The binder covered an acidic stretch of an EF-hand domain-containing protein from Perkinsus olseni. This surface comprised a helix bearing a tryptophan among glutamates, an aspartate-rich loop with a leucine, and a second loop with a leucine and a proline. All structures and binding outcomes described here were computed, and none was measured experimentally.

Target sequence: MVQPSAAASKTDQPAAPPGPRKVTSVELEGLRRVFDWIDTKKDGVLDFEEVLSAFYRVGYRPSKADVEQYIWEVDDDLDGTVSWDELLVMYQRCILDKTGLEPRGLFTLIEFLL

Starting binder, a 73-residue minibinder: QSSKSSKRKRKKALRRIKKKLREKAYEFPPARRKPFRKKMRKFIKRLMEEPELTEEEMMNEARSFVEEFLSSQ

The two are predicted to dock like this:
Amino acid sequence: MVQPSAAASKTDQPAAPPGPRKVTSVELEGLRRVFDWIDTKKDGVLDFEEVLSAFYRVGYRPSKADVEQYIWEVDDDLDGTVSWDELLVMYQRCILDKTGLEPRGLFTLIEFLL
Amino acid sequence: QSSKSSKRKRKKALRRIKKKLREKAYEFPPARRKPFRKKMRKFIKRLMEEPELTEEEMMNEARSFVEEFLSSQ
Repeated sequence: MVQPSAAASKTDQPAAPPGPRKVTSVELEGLRRVFDWIDTKKDGVLDFEEVLSAFYRVGYRPSKADVEQYIWEVDDDLDGTVSWDELLVMYQRCILDKTGLEPRGLFTLIEFLL
Repeated sequence: QSSKSSKRKRKKALRRIKKKLREKAYEFPPARRKPFRKKMRKFIKRLMEEPELTEEEMMNEARSFVEEFLSSQ
């Protein structure tokens, strides 16, 4: 079982300005662990069941429609799942978003698990 | 196989429409973008349920969708 806080040592990173930026290697490692933690079927994508279950495991109770919307917002291939690349693109959009107007349903779950 | 190819081409068209609508959303006032994305999901889902529509017809439907959204405030 991967311990994200122990592996990340995020407090040792230089203080980066909060402006536009790329996902750091430390963030990539954390995102990989979170992705793998949600992907319980180990098929390389996050489906509706896995995302809903992840919310339940952290104590949130979104509706099925909310989870469908969260997946839809990042599912650029219309496959009904979230790939690693789609997760990364979504994460990049949200960290660059100064106004908070980007869809953040899935991002909130991911950020909590980091 | 021709049925598989038709489904794949249709999915590609739907992906293009979704991308164009997502980009269009940035032209809206900030308060309208989240409501637009919610309606966009329902709209695209409806298109997926109408397999007889051509790509041109789907594009026309997408333009009408945007116009209706703008008029609804």

From binder helix 1, K11 and R15 lay against target L78, K18 against W72 and L78, R22 near D76 and Y26 beside E102. From helix 2, R37 reached target L101 and P103, while R41 and I44 met W72. This design served as the first lead, and every change was made in the binder.

The first round combined K11→L and R41→I, and the variant ranked worse. K11 had hydrogen-bonded to the backbone of target L78, and R41 to Q69 while pairing with E68. Neither aliphatic replacement can form such bonds, but no reliable complex emerged to show which loss mattered.

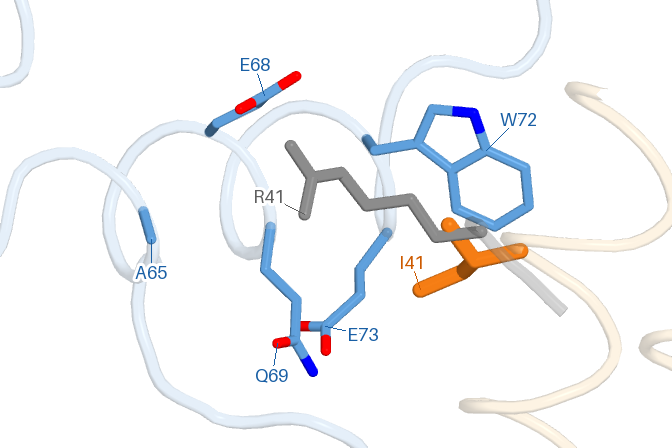
R41→I near target E68, Q69 and W72, with the old side chain gray, the new one orange and target residues blue. These views use one predicted model apiece and draw its polar contacts as dashes; the text follows the consensus of the predictions, so the two can differ.

In round 2, R37→M was predicted to bind more weakly than the current lead. The arginine had rested on target P103 and hydrogen-bonded to the L101 backbone. Methionine has no side-chain donor, which may explain why its placement was uncertain.

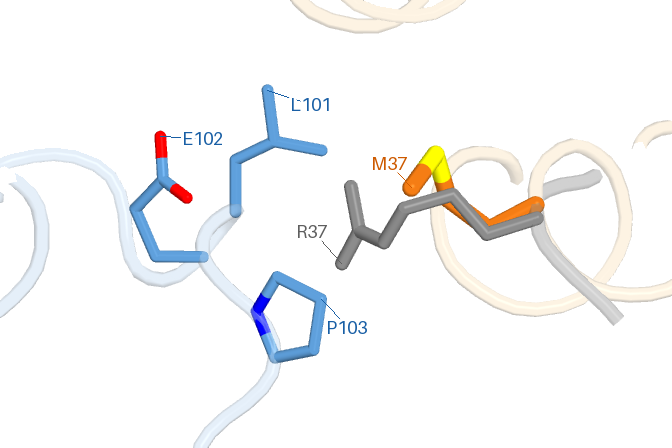
R37→M beside target L101, E102 and P103.

Round 3 tested R37→K, which also ranked worse and could not be docked with confidence. Positive charge alone was apparently insufficient, suggesting that arginine's reach or flat guanidinium group suited the target's L101–P103 loop.

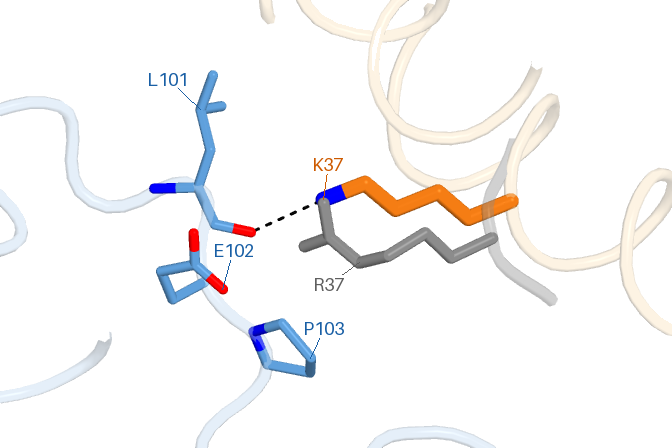
R37→K beside target L101, E102 and P103.

With K38→R and R41→M in round 4, the design was predicted to bind more tightly and became the current lead. R38 formed a salt bridge with target D66, where lysine had made no lasting contact. M41 gave up arginine's polar bonds but stayed against target Q69 and W72, plausibly a good setting for a flexible nonpolar chain. Binder K11 lost its hydrogen bond to L78. The two changes were not tested separately.

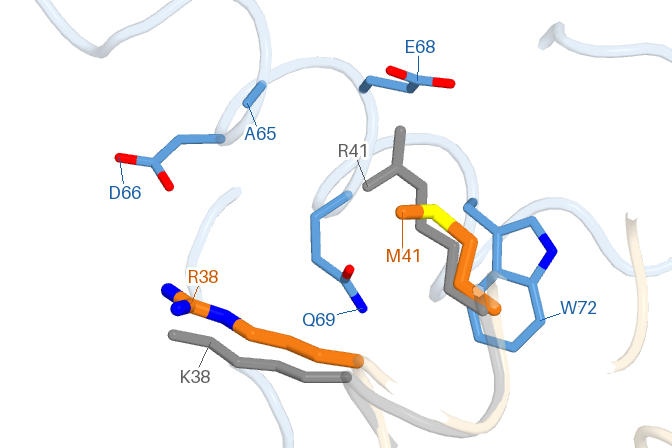
R41→M and K38→R with target D66, E68, Q69 and W72.

Round 5 introduced R22→W, which ranked better and was carried forward. R22 had paired with target D76 but also sat close to the like-charged R93. Tryptophan instead nestled against target W72, E73 and P103. Broader packing and relief of repulsion probably outweighed the lost salt bridge and the contacts given up by binder K11 and R33.

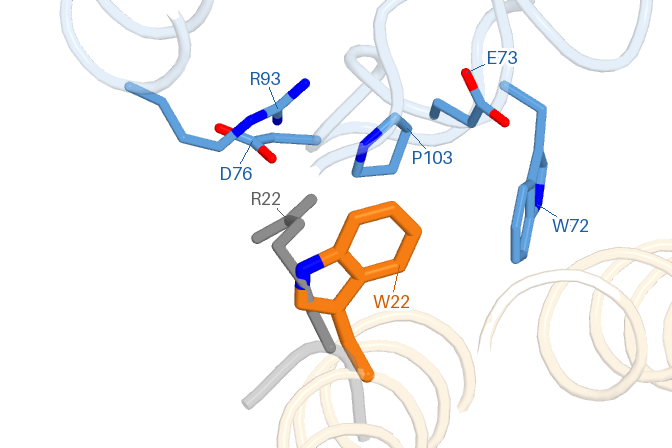
R22→W among target W72, E73, D76, R93 and P103.

R15→F, in round 6, was predicted to bind far more weakly. Arginine had lain along target D77 and L78, whereas the phenyl ring met D76. An uncharged ring was probably a poor match for this acidic loop.

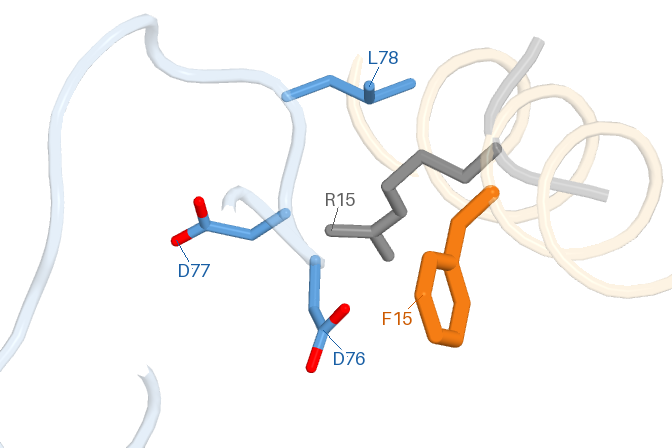
R15→F at target D76, D77 and L78.

Round 7 paired W22→R with M41→Q and ranked far worse, leaving no dependable model of the complex. Both residues had contacted target W72, and both replacements were more polar. The reversal at position 22 undid an established gain, although glutamine's share was unresolved.

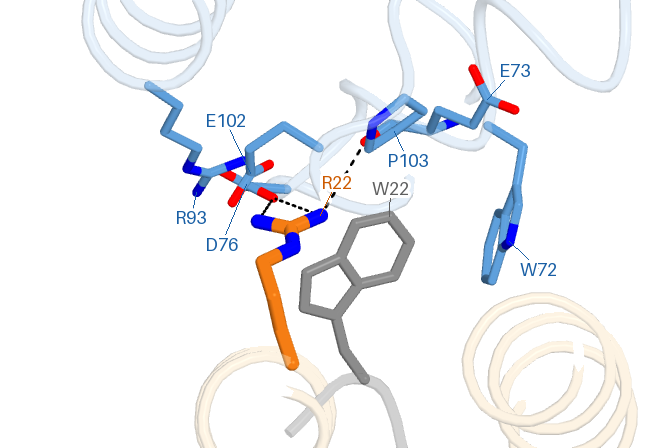
W22→R near target W72, E73, D76, R93 and P103.

For L14→H with R15→K in round 8, tighter binding was predicted, and both entered the current lead. Histidine, like leucine before it, only grazed target L78. K15 left L78 but stayed on D77 and formed a salt bridge with it, while binder M48 gained contact with L78. Either new interaction could have contributed.

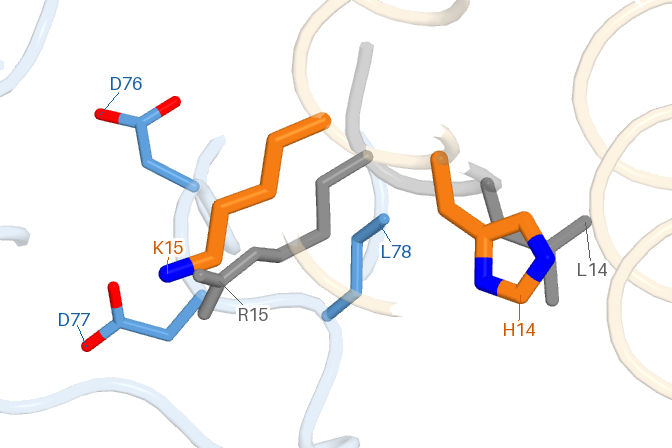
R15→K and L14→H with target D76, D77 and L78.

In round 9, H14→A and F28→I ranked better and were retained. Position 14 still only brushed target L78, and loop position 28 made no persistent target contact before or after, so direct contacts did not explain the result. Elsewhere, binder K15 gained contact with L78, and Y26 and R37 with L101, while K18 left L78 and P30 left L101.

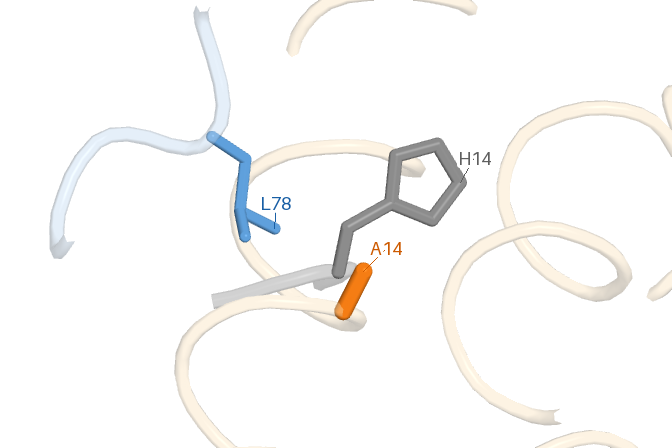
H14→A beside target L78.

The round 10 variant, K11→E with K18→A, ranked far worse and had no trustworthy placement. K11 had rested on target L78, and K18 had lain on W72 while hydrogen-bonding to the W72 and D75 backbones. Alanine could not supply those bonds, and glutamate presumably brought unwelcome charge toward the acidic loop.

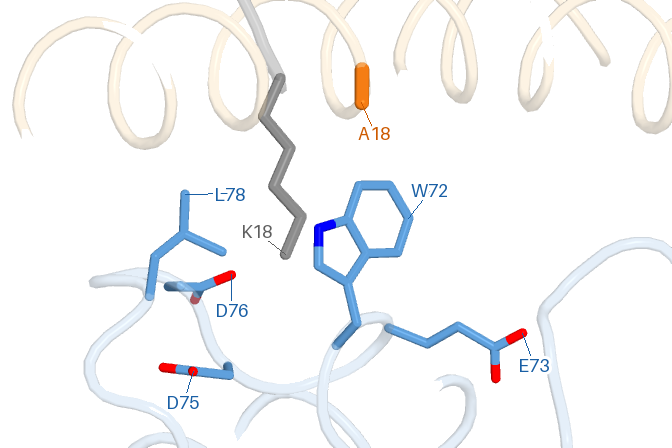
K18→A near target W72, D75 and L78.

Much weaker binding was predicted for K11→H with K18→S in round 11, again without a settled complex. Serine can donate a hydrogen bond but was probably too short to reach the target backbone as K18 had. The loss of K11 against target L78 may also have contributed.

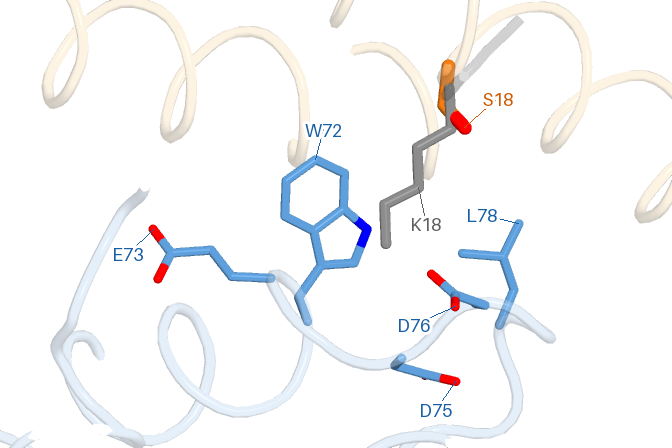
K18→S near target W72, D75 and L78, with the variant laid onto the earlier design's pose.

Round 12 brought M40→A and I44→L, which ranked far worse. Both original residues had pressed against target W72, whereas their replacements made only glancing contact. Binder Y26 also left target L101. New contacts, including a salt bridge from binder K18 to D76, apparently did not compensate for the looser fit around the indole.

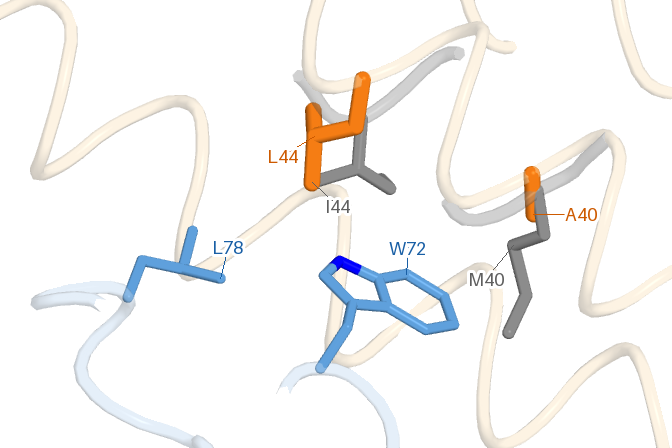
I44→L and M40→A with target W72 and L78.

When K11→F and M40→K were combined in round 13, the binder was predicted to bind far more weakly, and its position was uncertain. A rigid ring replaced the lysine on target L78, and a charge replaced the methionine on W72. Either could have disrupted packing.

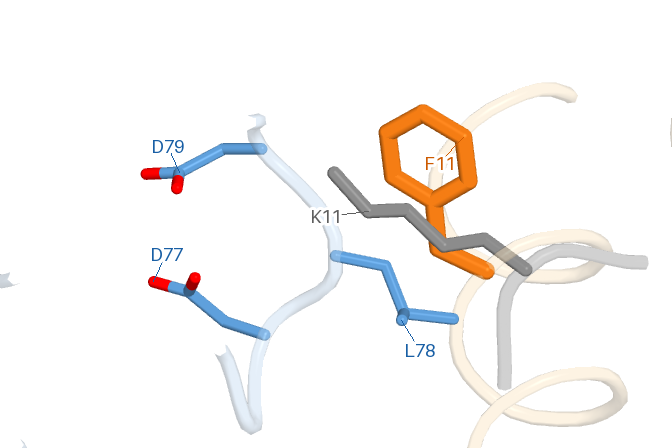
K11→F near target D77, L78 and D79, with the variant laid onto the earlier design's pose.

Y26→D with K45→R ranked far worse in round 14. Tyrosine had covered target L101 and E102 and hydrogen-bonded to the latter, whereas the short, acidic aspartate held no stable contact. R45 preserved the salt bridge to target E68, making position 26 the likelier cause.

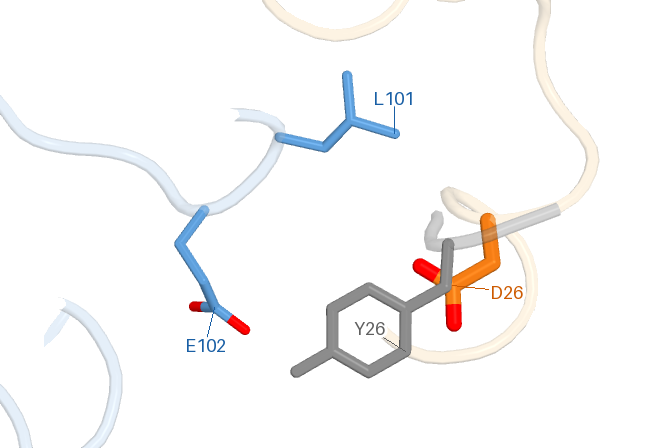
Y26→D beside target L101 and E102.

In round 15, K15→S and R37→E were predicted to weaken binding greatly. Serine kept contact with target D77 and L78 and added a hydrogen bond to the D76 backbone. E37 remained on target P103 but lost the hydrogen bonds to Q69 and L101 and sat near the like-charged E73. The salt bridges of binder R38 and K45 also disappeared, suggesting that the charge reversal disturbed helix 2.

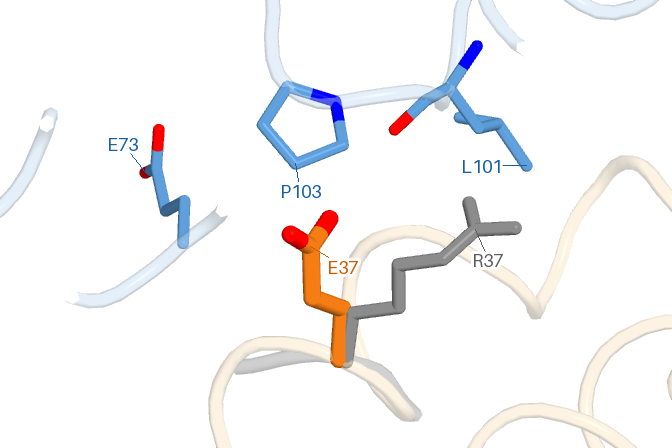
R37→E near target E73, L101 and P103, with the old binder laid onto the new pose.

Round 16 tested W22→Y with M41→G, a pair that ranked far worse and yielded no credible complex. Tyrosine offered a smaller ring to target E73 and P103. Glycine removed the side chain that had spanned target E68, Q69 and W72, and may also have destabilized the helix.

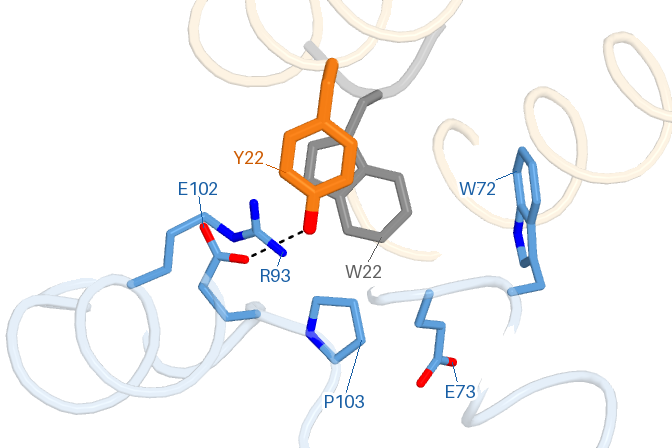
W22→Y near target W72, E73 and P103.

The changes of round 17, K15→H and I44→V, gave much weaker predicted binding. H15 traded target D77 and L78 for D76, resembling the earlier phenylalanine despite an added hydrogen bond to the backbone. The smaller V44 still touched target W72. Binder Y26 and R37 both lost their hold on L101, so the cost may have extended beyond the changed sites.

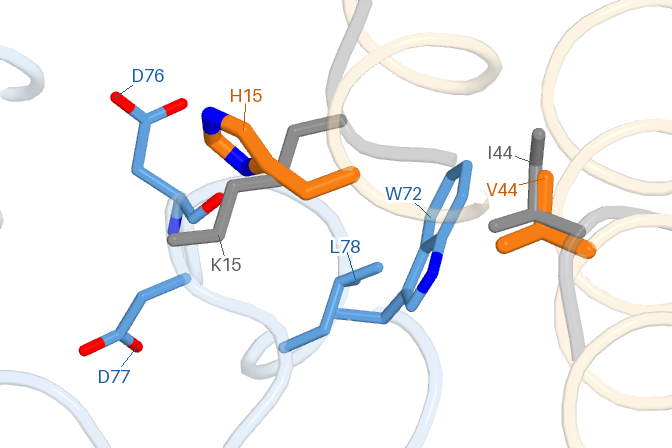
K15→H and I44→V with target W72, D76, D77 and L78.

In round 18, K11→I with M41→Y ranked far worse. Isoleucine only skimmed target D77 and L78, where lysine had sat firmly on L78. Y41 kept target Q69 and W72 but lost E68, as did binder K45, and Y26 left L101. The bulkier ring may have shifted helix 2, though neither change was isolated.

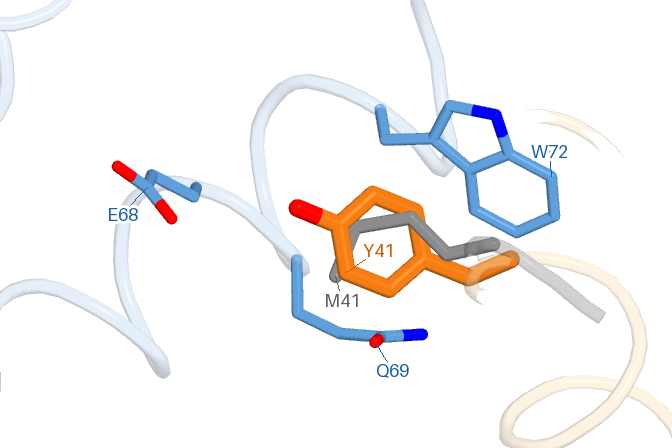
M41→Y against target E68, Q69 and W72.

The best design overall was the lead from round 9, carrying L14→A, R15→K, R22→W, F28→I, K38→R and R41→M. It ranked far better than the start, and its interface was predicted with confidence.

Final sequence: QSSKSSKRKRKKAAKRIKKKLWEKAYEIPPARRKPFRRKMMKFIKRLMEEPELTEEEMMNEARSFVEEFLSSQ

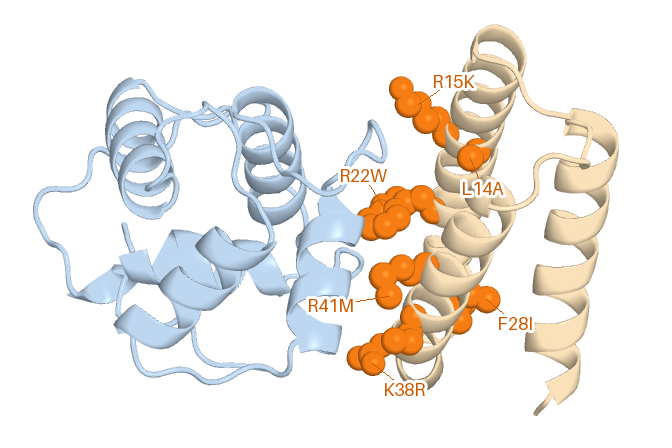
The whole final complex, with the target pale blue, the binder pale orange and side chains that differ from the start as orange spheres.

For this target, the predictions favored a nonpolar cluster bordered by long basic side chains. Binder M40, M41 and I44 surrounded target W72, with K18 lying alongside and bonding to the backbone. At the target's D77–L78 loop, flexible K11 and K15 were preferred, joined by M48. Binder W22 and Y26 supplied aromatic surface against target E73 and L101–P103, R37 bonded to the L101 backbone, and R38 and K45 paired with D66 and E68.

Single changes gave the clearest guidance, favoring tryptophan over arginine at binder position 22, arginine over lysine or methionine at 37, and arginine over phenylalanine at 15. Paired changes argued more tentatively against acidic residues at 11, 26 or 37, against shortening K18, and against shrinking, enlarging or adding polarity to the cluster around target W72.